The binder covers a largely nonpolar helical face of its target, a toxin from Bacteroidota, and reaches onto a loop near the toxin's C-terminus. It is an 88-residue minibinder that meets this surface mainly through two helices. All structures and binding outcomes described here are computed, and none comes from an experiment.

Target sequence: MQQIFNFKVEYLLHYTVLFISLHKDILDMDIETVDKFLKEFKDKARAFGIIFRIDRKKNMQALLDLEISAIMREKIIMSLTVEDYYKGPTEDKLNYMGELWEFGKSVDKKEVYIKISKGTGTNSPICVSFHLAERKIEYPFKNKK

Starting binder sequence: MKYSEEQIKNLLALKLIAMNEVMEKFAEDVKEEYGDSEEVKKEIREMQKIMFDLWKEIIIYDMKKVNPNVSEEKLRELFDEVYEEMQQ

A model of the two together, with the target as the first chain:
Amino acid sequence: MQQIFNFKVEYLLHYTVLFISLHKDILDMDIETVDKFLKEFKDKARAFGIIFRIDRKKNMQALLDLEISAIMREKIIMSLTVEDYYKGPTEDKLNYMGELWEFGKSVDKKEVYIKISKGTGTNSPICVSFHLAERKIEYPFKNKK
Amino acid sequence: MKYSEEQIKNLLALKLIAMNEVMEKFAEDVKEEYGDSEEVKKEIREMQKIMFDLWKEIIIYDMKKVNPNVSEEKLRELFDEVYEEMQQ
């Protein structure tokens, strides 16, 4: 008789609740939702342009490190697909810029971290981050070769 | 079919990683409370088997809901394939 685990049902229940929480976070985002966001972001970008946050040294340094122009930066953002999705949306509690979406893109064999928001109403979409990735990015919807 | 087979495998891999992380946390918590004797380790392994069997069914059920055009049999096949690949 396994007397040391008299509360086995309690353990099972507790850790199953933990697992369901983590598992649901993975399921709450699907390809269609990411695709809809990208279409809406790009439509607003074509209509109003993209506002770039320049108050972060990383964002400015990225253009130098990648040896790309501001025009090329915009082209890279407009080329994002569902396969480039990393995570989000996440509410921006500090600046109230709406929901932030995170992507990754390989540029000249360097991985670039991109964080964007479509803004509110008719406001221009915003690129909050565009810089070399500081950690490996996971791509839940990417097809492997 | 909503997702490609490769995208389904990517999602399954992420869910298996989450499963393993929770199972390891369970094991660490039990060892902290009861020590790491062979009797405790045996109980942990038995419990982890129950968790794996149960949580696999949860994963398959939810993947079927978001991928209604993929058979449950195919999802189980992909799950097993990803699991084996992760064991190396």

Each trial makes replacements in the baseline, the best design up to that point, and is compared with it.

## Trial 1: Y3P and Q7E

The binder's loop residue Y3 touches target D30, I31 and F141 and hydrogen-bonds to the I31 backbone. Its Q7, in helix 1, meets target F141 and N143 and hydrogen-bonds to the F141 backbone. What do Y3P and Q7E do?

Prediction: The variant is a poorer predicted binder and is set aside. It cannot be placed reliably on the target, so its contacts are unknown. Losing either the aromatic ring or glutamine's hydrogen-bond donor could be responsible.

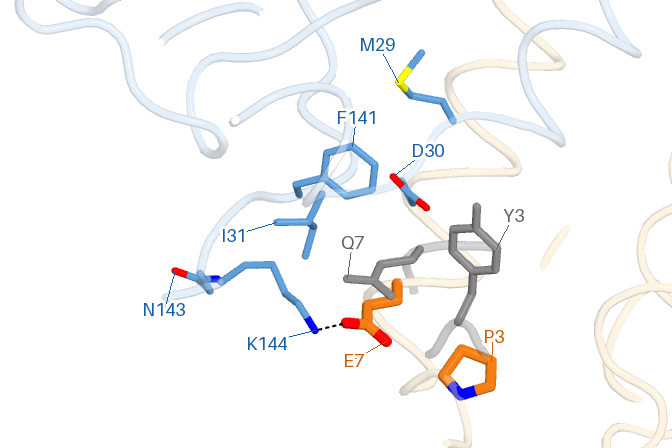
Y3P and Q7E, with old side chains in gray, new ones in orange, and target residues including D30, I31 and F141 in blue. Here and below, any dashes link polar atoms that lie close in one sampled model; the text counts only contacts that most of the models share.

## Trial 2: E46Y and W55V

In binder helix 2, E46 grazes target K8, while W55 lies against target Y15, T16 and F19 and hydrogen-bonds to T16. How does the design fare with E46Y and W55V?

Prediction: Modelled affinity falls, and the baseline stands. No trustworthy arrangement of the complex emerges. Valine is probably too small to cover the surface under the tryptophan, though E46Y may contribute.

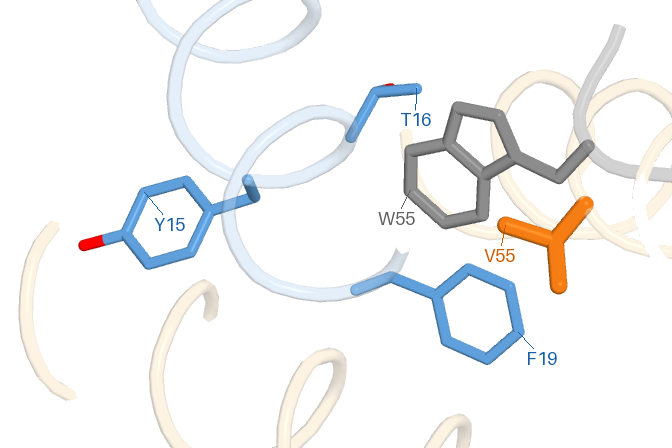
W55V beside target Y15, T16 and F19.

## Trial 3: F26M

F26, in binder helix 1, rests against the rings of target Y11 and Y15. What follows from F26M?

Prediction: Computed binding is about the same, so F26 stays. Methionine keeps Y15 but loses Y11, while binder Y34 gains target F7 and binder I59 gains target H23. These gains may offset the loss.

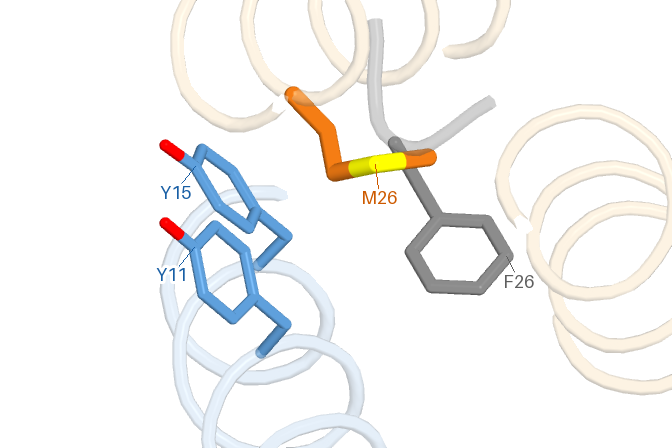
F26M with target Y11 and Y15.

## Trial 4: K15S and A18L

Binder K15, in helix 1, touches target H23 and I26 and hydrogen-bonds to the side chain and backbone of H23. One turn along, A18 only brushes target L22 and I26. What is the effect of K15S with A18L?

Prediction: Predicted affinity rises sharply, and both replacements enter the baseline. S15 keeps a hydrogen bond to H23, and L18 nestles among target F19, L22, H23 and I26. Elsewhere, binder L11 gains target L27 and binder V30 and Y34 gain target F7, while binder V22 and M51 lose target F19 and Y15, respectively. Leucine plausibly fills a nonpolar hollow that alanine leaves open, but its share cannot be separated from serine's.

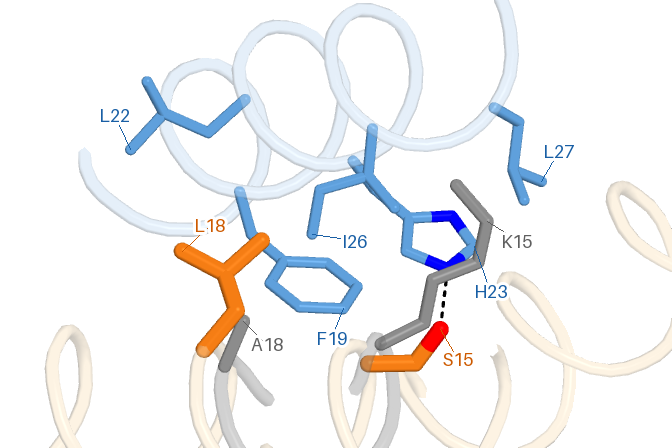
K15S and A18L among target F19, L22, H23, I26 and L27.

## Trial 5: F26M

In the new baseline, binder F26 still contacts target Y11 and Y15. What does F26M do in this setting?

Prediction: Again the modelled affinity hardly moves, and the replacement is dropped. Methionine touches only Y15, suggesting that a flexible nonpolar chain can stand in for the ring here.

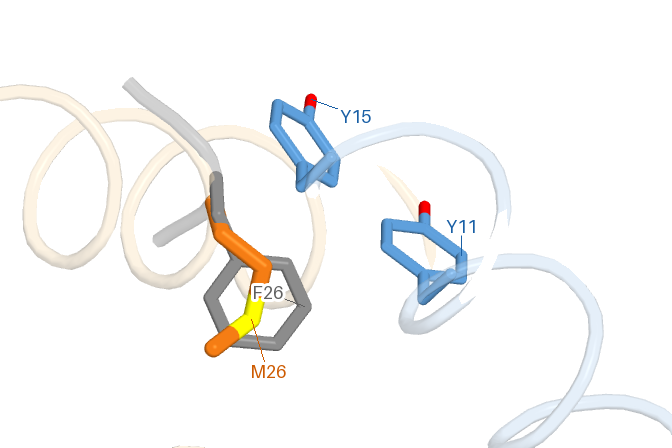
F26M next to target Y11 and Y15.

## Trial 6: L11M

L11, in binder helix 1, touches target L27 on the helical face and P140 in the C-terminal loop. How does L11M compare?

Prediction: This replacement is predicted to stabilize the complex and is carried forward. M11 keeps P140 and trades L27 for target F141; binder D62 also loses L27. The longer, unbranched side chain probably fits the loop more closely, and methionine's sulfur generally sits well against aromatic rings.

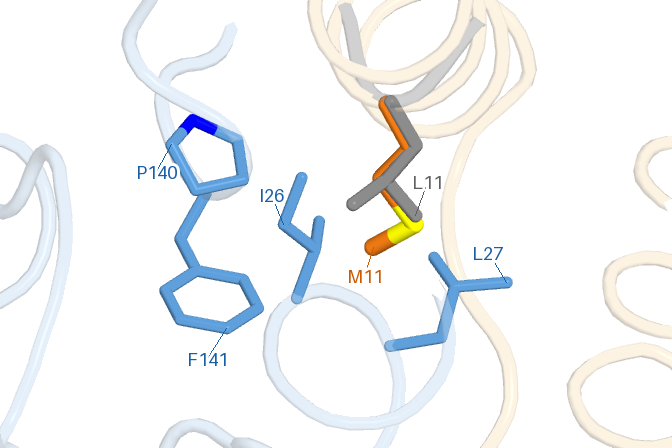
L11M with target I26, L27, P140 and F141.

## Trial 7: E6I and I59L

Binder E6, early in helix 1, lies against target K144, and binder I59, in helix 2, against target F19 and H23. What comes of E6I and I59L?

Prediction: The variant is a comparable predicted binder, and neither replacement is kept. I6 adds target N143, while L59 loses F19. Binder M51 regains target Y15, D62 shifts its packing from target H23 to L27, and binder M63 loses L27. Gains and losses may cancel.

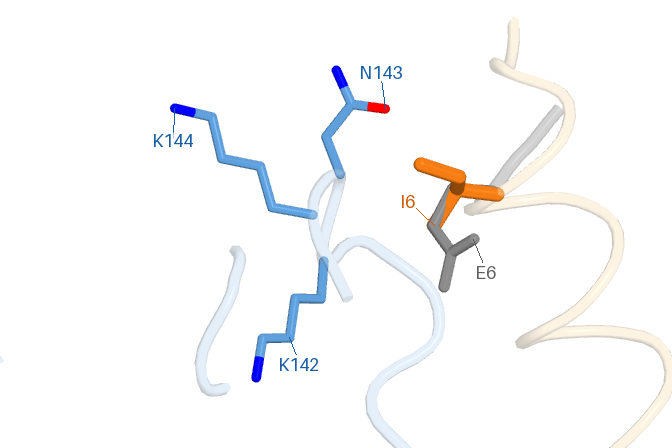
E6I alongside target K142, N143 and K144.

## Trial 8: Y3D and L54A

The binder's Y3 leans on target I31 and F141, and its L54, in helix 2, skims target T16. What happens with Y3D and L54A?

Prediction: The pair is predicted to destabilize the complex greatly and is discarded. Neither new residue holds a lasting target contact. Binder S4 loses its hydrogen bond to target N143, and Q7 lets go of F141. New contacts elsewhere, including a salt bridge from binder E21 to target K87, do not compensate. A short, charged aspartate probably cannot replace a ring on this nonpolar patch, although L54A is not tested separately.

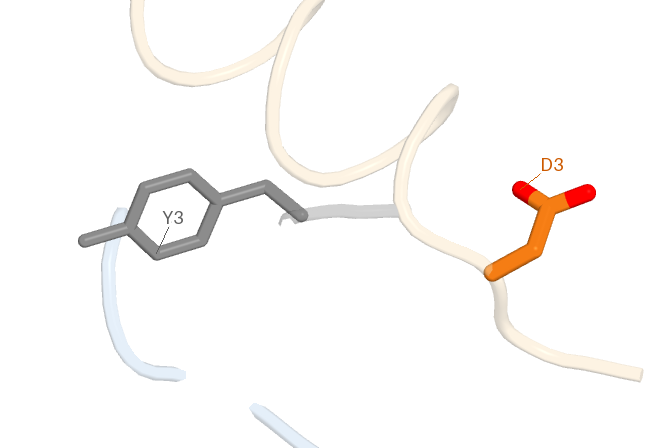
Y3D, with the old binder laid onto the new pose and no target residue near enough to draw.

## Trial 9: W55F

Binder W55 covers target Y15, T16 and F19, with a hydrogen bond to T16. What does W55F change?

Prediction: Predicted affinity holds level, and W55 remains. Phenylalanine keeps T16 and F19 but gives up Y15 and the hydrogen bond. Binder V22, M51 and L54 pick up target F19, Y15 and T16, respectively, though M51 loses target L12. A smaller ring seems sufficient when neighbors share the surface.

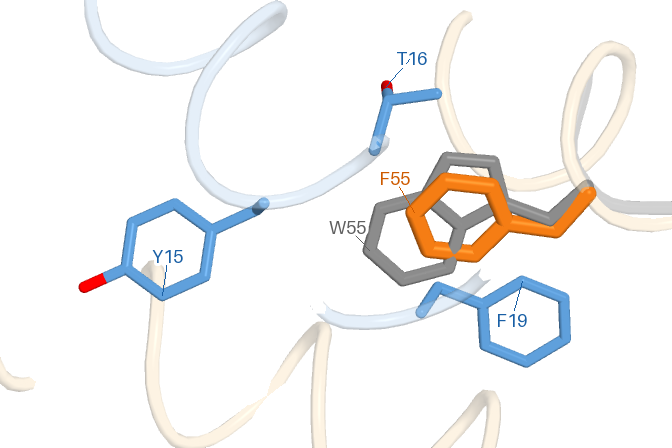
W55F against target Y15, T16 and F19.

## Trial 10: N10K and I58M

N10, in binder helix 1, touches target Y139 and P140 and hydrogen-bonds to the backbone of target Y139 and K142. I58, in helix 2, contacts target F19 and I20. Where do N10K and I58M lead?

Prediction: The result is a far poorer predicted binder, so the baseline is unchanged. K10 touches Y139 and K142 without the backbone bonds, and M58 exchanges F19 for target T16. Lysine cannot mimic asparagine's compact amide and brings positive charge to a lysine-bearing loop. That is a likely cause, but I58M may also matter.

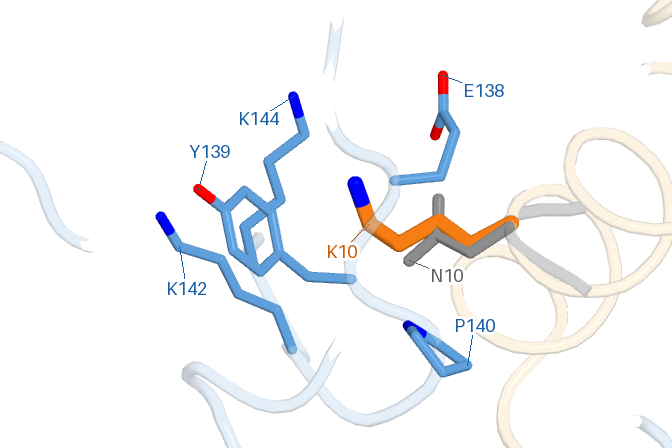
N10K near target Y139, P140 and K142.

## Trial 11: Q7I and A13H

Binder Q7 contacts target F141 and N143 and hydrogen-bonds to the F141 backbone. Further along helix 1, A13 touches target E138. How do Q7I and A13H perform?

Prediction: Computed affinity falls, and both are left behind. I7 touches the same residues but its side chain cannot hydrogen-bond, while H13 forms a hydrogen bond to E138. Binder M11 loses F141, and binder L14 loses target Y86. The missing backbone bond may loosen the loop, or the bulkier histidine may shift it.

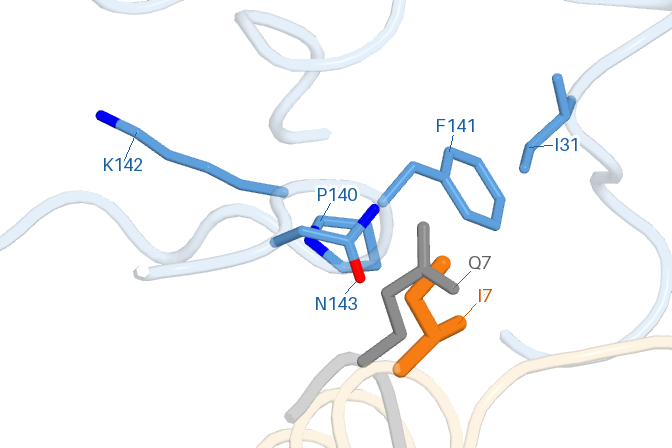
Q7I with target P140, F141, K142 and N143.

## Trial 12: Q7N and W55F

The binder's Q7 holds the target's F141 backbone and touches N143, while its W55 spans target Y15, T16 and F19. What if Q7N accompanies W55F?

Prediction: Together they are predicted to destabilize the complex and are not adopted. N7 hydrogen-bonds to N143 and to the backbone of target P140, F141 and K142; F55 again keeps T16 and F19. Since W55F alone is neutral, Q7N is implicated, at least in this combination. The added hydrogen bonds do not explain the decline.

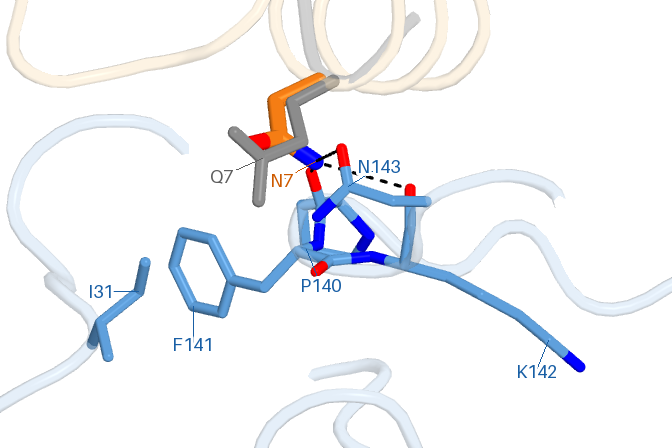
Q7N facing target P140, F141, K142 and N143.

## Trial 13: Y34R

Y34, late in binder helix 1, sits against target F7. What does Y34R bring?

Prediction: There is little change in expected binding, and tyrosine stays. Arginine also touches F7, perhaps because its long chain and flat tip can lie along a ring.

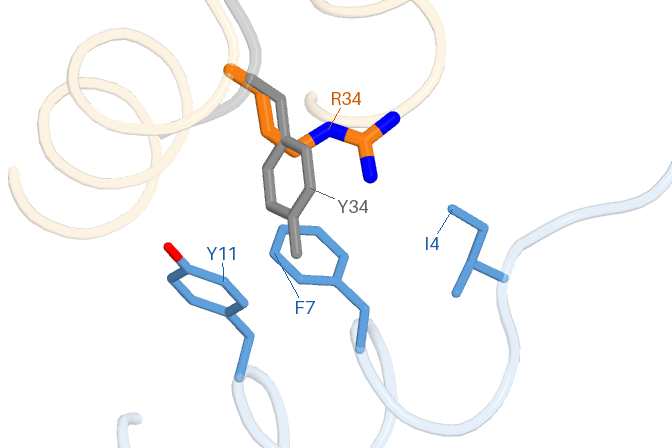
Y34R near target I4, F7 and Y11.

## Trial 14: D62N

D62, in binder helix 2, touches and hydrogen-bonds to target H23. How does the complex respond to D62N?

Prediction: Its predicted stability is essentially unchanged, so D62 is retained. Asparagine makes the same contacts, which suggests that H23 does not need a charged partner here.

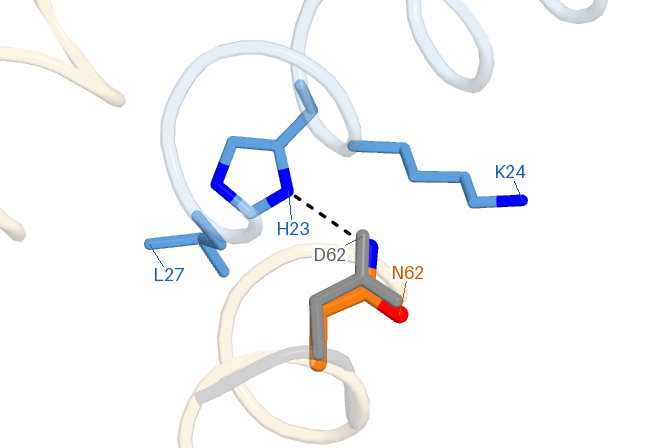
D62N beside target H23, K24 and L27.

## Trial 15: L14M

L14, in binder helix 1, meets the target's loop residues Y86, E138 and P140. What results from L14M?

Prediction: The two designs are similar predicted binders, and leucine stays. Methionine reaches the same residues, so either nonpolar side chain appears to fill the space.

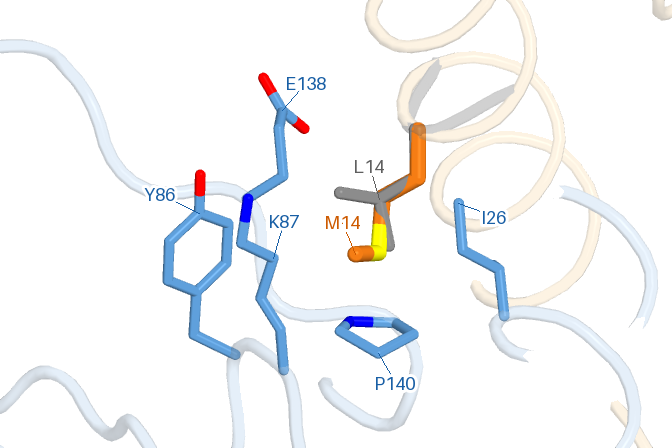
L14M among target Y86, E138 and P140.

## Trial 16: E6F and I17D

In binder helix 1, E6 touches target K144 and I17 touches target E138. What do E6F and I17D do?

Prediction: The variant is a better predicted binder and becomes the baseline. F6 lies along target K142, N143 and K144, and binder Q7 gains a hydrogen bond to N143. Binder N10 loses target P140 and its bond to the K142 backbone. D17 puts a negative charge near E138, which would normally repel it. The ring's broader contact may outweigh these costs, but neither replacement is tested alone.

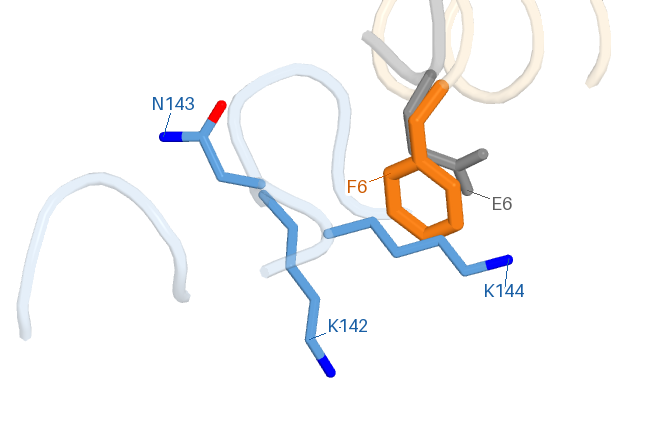
E6F with target K142, N143 and K144.

## Which design comes out best?

The best design carries E6F, L11M, K15S, I17D and A18L. It is a far better predicted binder than the starting design, and its interface is modelled with confidence.

Final binder sequence: MKYSEFQIKNMLALSLDLMNEVMEKFAEDVKEEYGDSEEVKKEIREMQKIMFDLWKEIIIYDMKKVNPNVSEEKLRELFDEVYEEMQQ

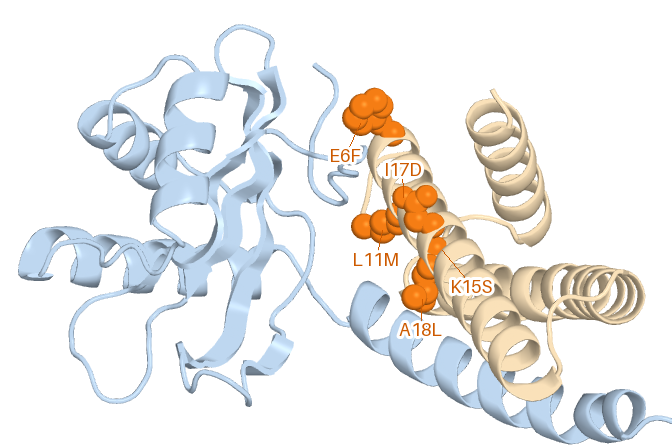
The whole final complex, with the target in pale blue, the binder in pale orange, and side chains that differ from the start as orange spheres.

## What does this target want from a binder?

On the target's helical face, the predictions favor nonpolar coverage with polar partners alongside. The largest gain pairs leucine at binder position 18, against target F19, L22, H23 and I26, with serine at 15, hydrogen-bonded to H23. An aromatic ring suits binder position 55, over target T16 and F19. Other binder positions offer a choice: leucine or methionine at 14, phenylalanine or methionine at 26, tyrosine or arginine at 34, and aspartate or asparagine at 62.

Along the target's C-terminal loop, the favored binder has tyrosine at 3 and methionine at 11 against target F141, with the amides of Q7 and N10 bonding to the loop's backbone. Phenylalanine at 6 is favored in company with aspartate at 17.

The predictions argue against proline or aspartate at binder position 3, glutamate, isoleucine or even asparagine at 7, lysine at 10, and valine at 55. Each of these comes with a second replacement, so the cautions are inferences, best supported at positions 3 and 7, where every variant tried is a poorer predicted binder.